Mutating a minibinder against a Rieske domain-containing protein

The target is a Rieske domain-containing protein from Flavobacteriaceae.

Target sequence: MKKNIFFIAFIFTLLGCGSDESFDNNPYLATPSFKYAINLELPKYANINNPGSAIYVNEPYVGISGVFVYNYGGGSFTAWEAACPNHIPDNDCRRMDLSSPIVTCPCDDYKYDLLTGGALADQEDDKKYYPLQAYHVRYSASTNVITISN

Starting binder: SVKRLRRILRRLRKMMRMVVHMMREVDAMLKRSGGGDKELQEMQEMLKRMMRALGRMIRKVQRMILEALDNN

Predicted complex (target, then binder):
């Protein structure tokens, strides 16, 4: 009963209006439209199979500068835009460098945690740090396929 | 207040790290047992729900911090 009331976070989701977090909040990044399937049985994706691992997906029209996919374990994944969220993508700073669970922009040296998408320095008082741009992820255990989309 | 929101965000991040760590341990136990243990499967499903809830709360608090900074 009380546990159902906690999971009836409907009140909280209603307050948040739910599904707008990945849309239109970043002044530097476009919001591309795409859908891409990742077959985890392919050898090139074998490194994503362990919890805590991440891969960089670099395919045409997938994200702005590609997508980092992070494995939480248990068939749970998240997907993040590879372009730095705190400046317009440019020649020297088109995408971040991946060292799971951290990604680093090579130009401003800002670091982000793939677990939450947040900048490590967002506790600083006087700076505004946009978090990583999130994309939708769906995992199908029966086909062992991750679908990332926006 | 931004200070309070940042404190909340810090606590949520700690909770997410703990849940993800527990998921890694459950995955390892399931691999050792061949994947059939019902208690471990139920724990994994609970951890998935917790991760989704924490993720939503973290993103919401991140948005609230940005909005608070824009208003000041």

Nothing here has been assayed: all structures and effects on binding are a model's predictions.

1. In the starting binder, our first template, R10 hydrogen-bonds to target Q123 and Q62 rests against target P131. What do R10K and Q62K do together? They are predicted to be severely damaging. The mutant cannot be placed reliably on the target, so there are no contacts to explain the result or single out either lysine.

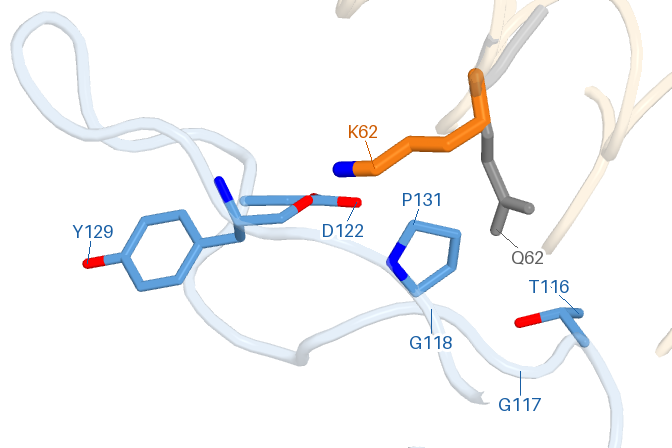
Binder mutation Q62K overlaid on the template's pose near target T116, D122 and P131, with the old side chain gray, the new one orange and target residues blue. Only one of the repeated predictions is pictured each time, with dashes for its possible hydrogen bonds; the description keeps to bonds found in a majority of the models.

2. Binder R6 contacts target Q123 and the D122 backbone, while R13 forms a salt bridge with D122. How does a mutant with R6N and R13V fare? It ranks about level with the template, which stays. The pose shifts, with N6 touching D122 and Q123 and V13 meeting target T116. New salt bridges from binder R10 and R17 to target D122 and D113 may compensate for the lost one.

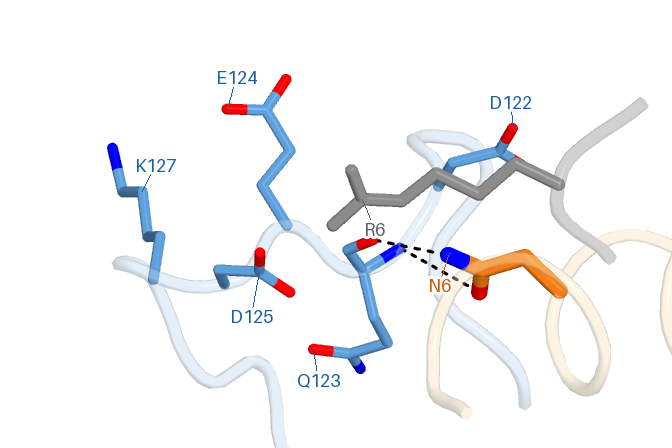
Binder mutation R6N beside target D122, Q123 and D125.

3. What follows from R24H and L66I, given that binder R24 hydrogen-bonds to target Y70 and L66 lies against target K128 and Y130? Predicted affinity is higher, and this mutant becomes the template. H24 settles against target P51, I66 keeps the leucine's partners, and binder R6 and R13 gain hydrogen bonds to the target backbone. A compact ring may suit the proline surface, though neither mutation is tested alone.

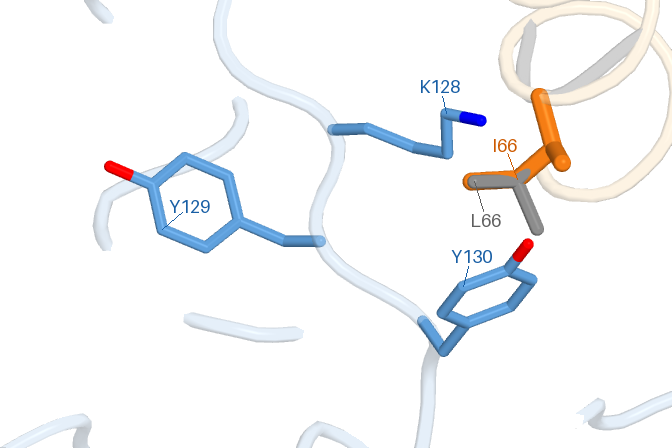
Binder mutation L66I beside target K128, Y129 and Y130.

4. Binder M16 sits on target T116, and Q62 on target P131. What is the effect of M16I with Q62N? The pair is computed to be strongly unfavorable and is dropped. N62 still reaches P131, but I16 only grazes target Y72, L115 and T116. Branched isoleucine may lack methionine's reach, although the contacts hardly explain so large a fall.

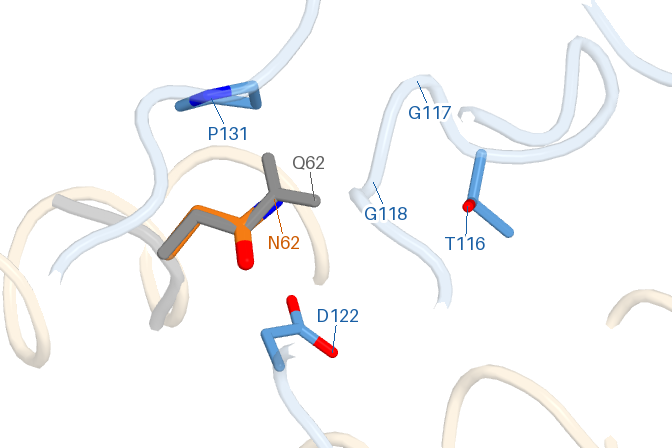
Binder mutation Q62N near target T116, D122 and P131.

5. What happens with R10S and M57A, which shorten the binder side chains touching target Q123 and L15, respectively? Both are predicted to be tolerated, and the template is unchanged. S10 only brushes Q123, A57 has no lasting contact, and binder M50 leaves target I8. Since R10 seems dispensable, Q62K becomes the likelier culprit in the first mutant.

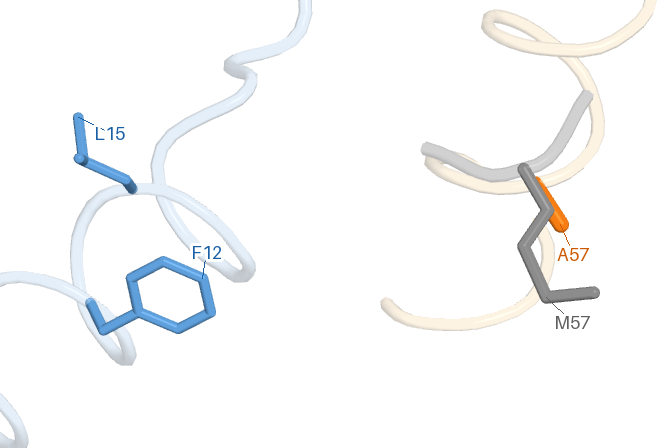
Binder mutation M57A near target F12 and L15.

6. M16I again replaces the methionine on target T116, now alongside L54M, at a binder position with no stable target contact. Where does this mutant rank? It ranks worse and is set aside. I16 again makes only glancing contact, and M54 finds no partner. M16I is common to two setbacks, which suggests that the methionine's fit matters.

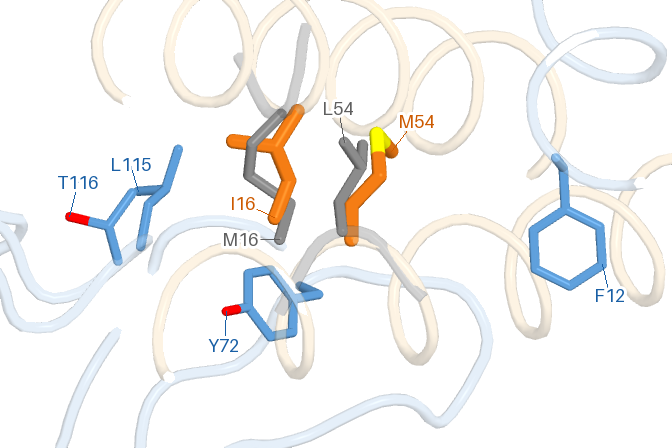
Binder mutations M16I and L54M with target F12, Y72, L115 and T116.

7. Binder R13 contacts target Q123 and the A119 backbone, Q44 touches target G74, and M50 meets target I8 and F12. What do R13K, Q44V and M50F bring? The combination is predicted to be advantageous and becomes the template. K13 keeps the A119 hydrogen bond and adds a salt bridge to target D122, V44 stays on G74, and F50 spreads across target I8, I11, F12 and L15. Covering this hydrophobic helix face with an aromatic ring is a plausible gain, but the three mutations cannot be separated here.

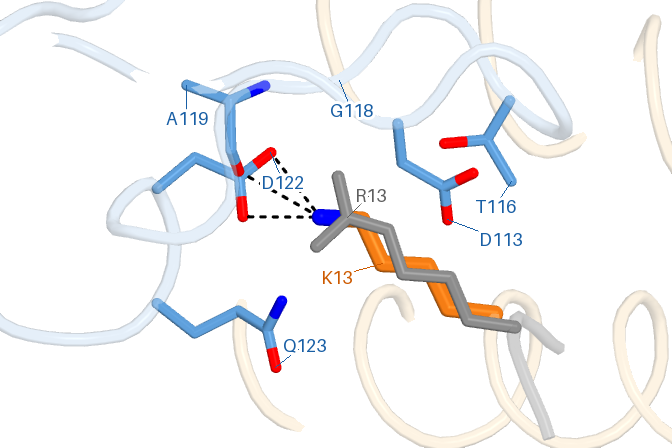
Binder mutation R13K near target A119, D122 and Q123.

8. Binder H24 and D27 both touch target P51, and they hydrogen-bond to the backbone of target Y72 and G74, respectively. How do H24S and D27V compare? Predicted affinity is lower, so the template stands. The pose shifts, S24 loses steady contact, and V27 merely skims G74. Serine is probably too short to stand in for histidine, and valine's side chain cannot hydrogen-bond.

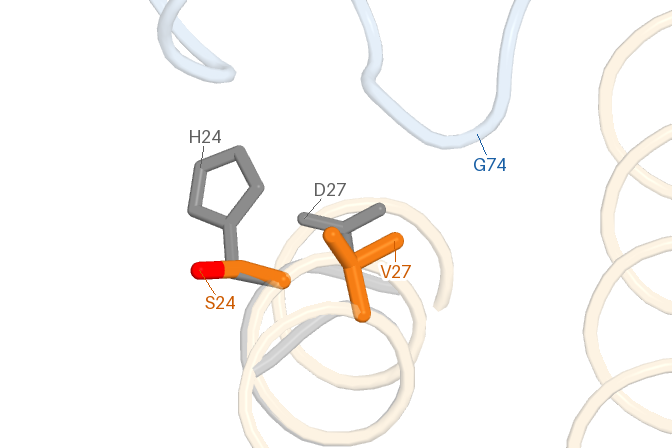
Binder mutations H24S and D27V near target G74.

9. Binder F50 covers the target's hydrophobic helix face, M51 lies on target Y72, and I66 meets target K128 and Y130. What comes of F50L, M51Q and I66V? This set is computed to be unfavorable and is not kept. V66 retains its partners and Q51 adds hydrogen bonds to target Y72 and S76, but L50 reaches only target F12. Lost hydrophobic coverage may outweigh the new polar contacts.

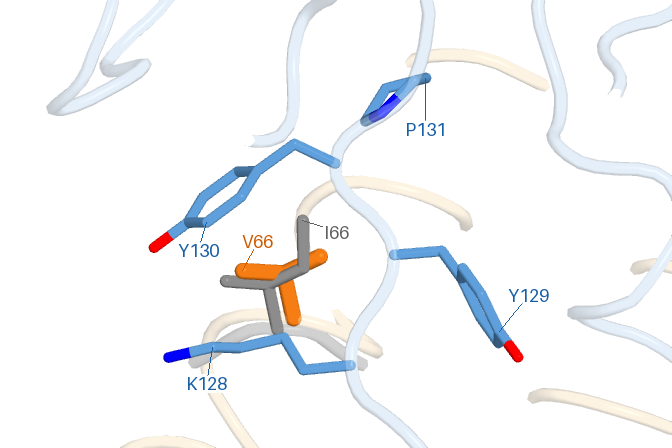
Binder mutation I66V beside target K128 and Y130.

10. What is the result of R56L and L69A, where binder R56 touches target D20 and L69 touches target K128? Predicted affinity is essentially unchanged, as is the template. L56 has no regular partner and A69 hardly reaches K128, so both original contacts appear peripheral.

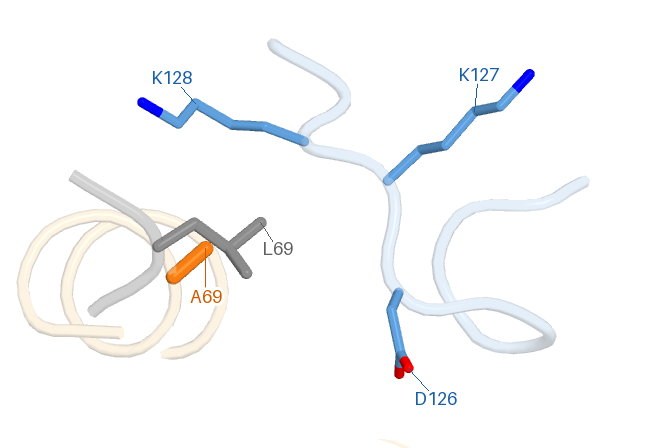
Binder mutation L69A near target D126, K127 and K128.

11. Binder K13 pairs with target D122 and hydrogen-bonds to the A119 backbone, while L69 leans on target K128. How does K13D with L69I rank? It ranks much like the template, which is retained. D13 gives up both interactions and just grazes target T116, while I69 stays on K128. That even a charge reversal passes suggests this salt bridge contributes little.

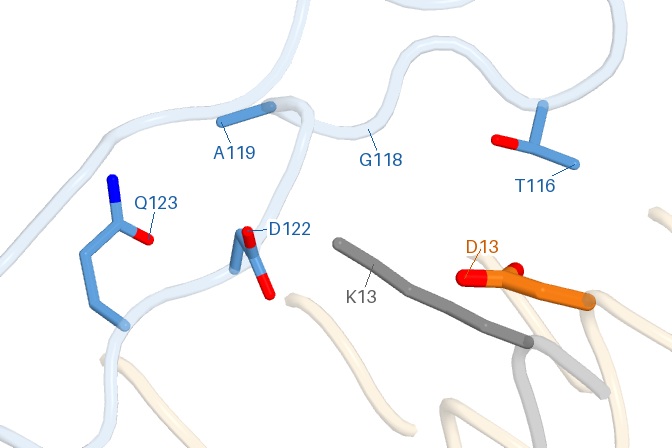
Binder mutation K13D near target T116, A119 and D122.

12. Binder R6 contacts target D122, Q123, D125 and D126, M43 touches target I5, and R56 touches target D20. What do R6Q, M43F and R56Q do? They are predicted to be tolerated, without displacing the template. Q6 keeps Q123 and the D125 backbone but loses the salt bridge to D126. F43 loses steady contact, and Q56 only brushes target L15. Charge pairs on this acidic loop may be worth little because water competes for them.

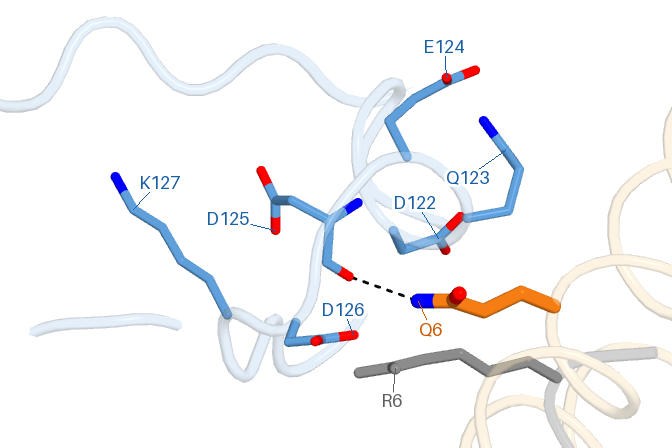
Binder mutation R6Q beside the target loop from D122 to K127.

13. Binder R56 rests on target D20, whereas R59 only skirts target D20, D24 and W80. What about R56K with R59L? The pair is computed to be neutral, and the template remains. K56 preserves the D20 contact and L59 lightly touches target S22 and P131, so little seems to be gained or lost.

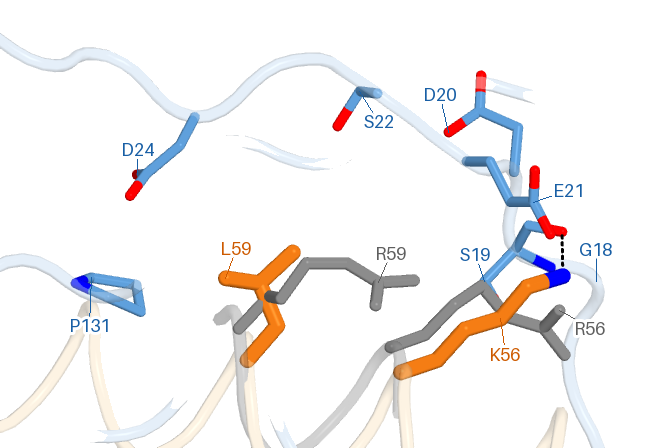
Binder mutations R56K and R59L near target D20, S22 and P131.

14. How does the binder respond to M22N and Q62Y, replacing residues that touch target N4 and I8, and target P131, respectively? Predicted affinity holds about steady, and the template is kept. N22 loses its contacts, but Y62 lies against target G118 and P131 and hydrogen-bonds to the A119 backbone. Tyrosine evidently can fit here, though its gains could be masking losses at binder positions 6, 10 and 22.

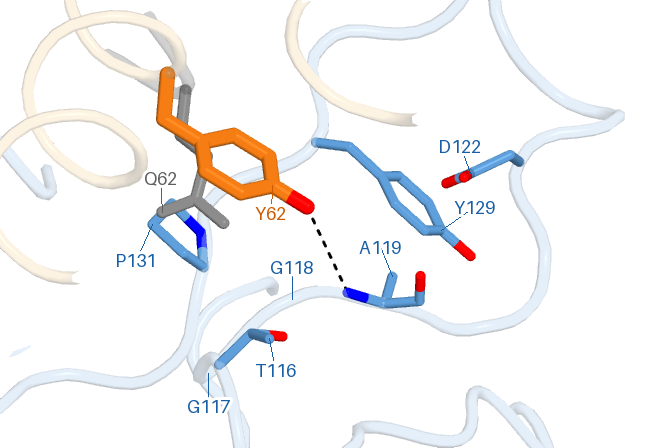
Binder mutation Q62Y near target G118, A119 and P131.

15. Binder F50 spans target I8, I11, F12 and L15, and I66 sits by target K128 and Y130. What follows from F50H and I66Y? The mutant ranks worse and is discarded. Y66 adds contacts with target F23 and Y129, yet H50 keeps only F12. As with leucine, the coverage shrinks, suggesting that position 50 needs both size and hydrophobicity.

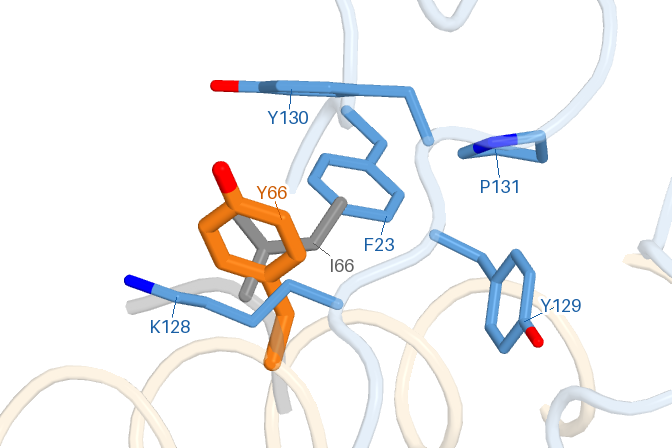
Binder mutation I66Y among target F23, K128, Y129 and Y130.

16. M22A removes the binder methionine on target N4 and I8, and R56K replaces the arginine on target D20. What is the effect? The two are predicted to be tolerated, leaving the template in place. A22 makes no lasting contact and K56 moves to target E21. With no visible replacement for its packing, M22 looks dispensable.

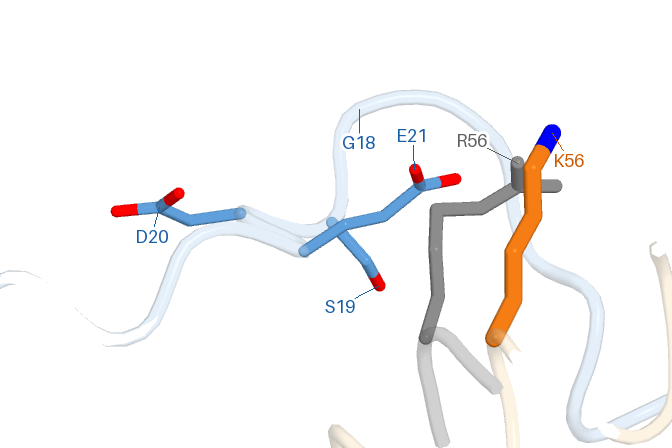
Binder mutation R56K near target D20 and E21.

17. Binder K48, I58 and Q62 touch target S76, T116 and P131, respectively. How do K48A, I58V and Q62Y fare together? They are predicted to be damaging, and the template is retained. The pose shifts, and Y62 touches target G118, D122 and P131, but A48 and V58 scarcely reach their partners. Because Q62Y was tolerated in another mutant, the two shortened side chains are the likelier cause.

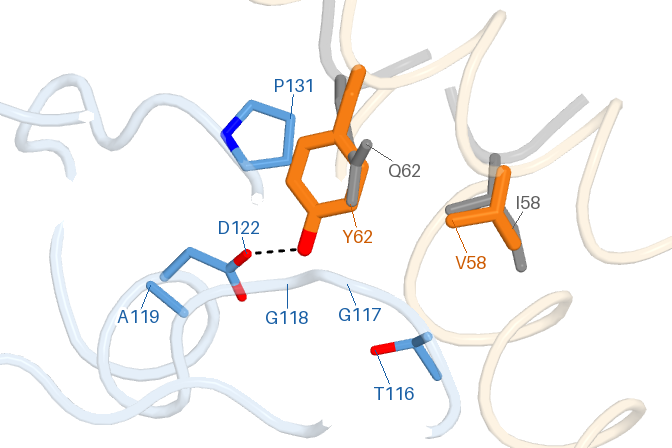
Binder mutations I58V and Q62Y near target T116, D122 and P131.

The best design overall is mutant 7, which carries R13K, R24H, Q44V, M50F and L66I. It ranks far better than the starting binder, and its interface is modelled with confidence.

Final binder: SVKRLRRILRRLKKMMRMVVHMMHEVDAMLKRSGGGDKELQEMVEMLKRFMRALGRMIRKVQRMIIEALDNN

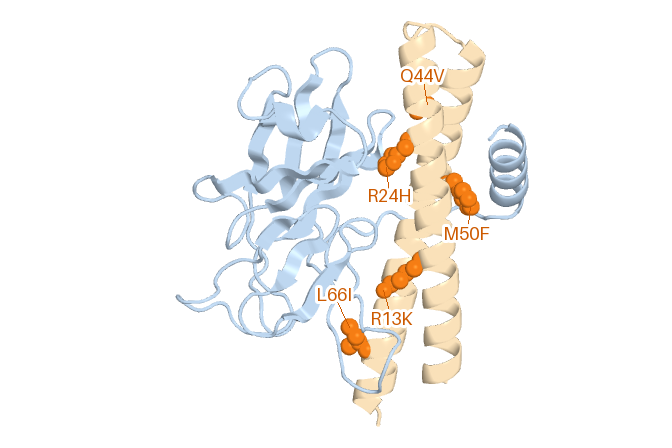
The final complex, with the target pale blue, the binder pale orange and side chains that differ from the start as orange spheres.

What does this target want from a binder? Most of these inferences rest on combined mutations, but the predictions favor a large hydrophobic ring at binder position 50, covering target I8, I11, F12 and L15. They also favor methionine at 16 and, less certainly, isoleucine at 58, both against target T116. Binder H24 and D27 appear to provide a polar anchor, packing on target P51 and hydrogen-bonding to the backbone at Y72 and G74. Binder V20, M23 and M51 add nonpolar contact around target Y72 to G74, and I66 meets target K128 and Y130. At binder position 62, glutamine is the safest choice, and tyrosine can fit.

The predictions argue against leucine or histidine at binder position 50, isoleucine at 16, lysine or asparagine at 62, and replacing H24 and D27 together with serine and valine. Binder positions 6, 10, 13, 22, 43, 56, 57, 59 and 69 accept substitutions with little predicted change, so close packing and backbone hydrogen bonds near target Y72 look more valuable than salt bridges to the target's acidic loop.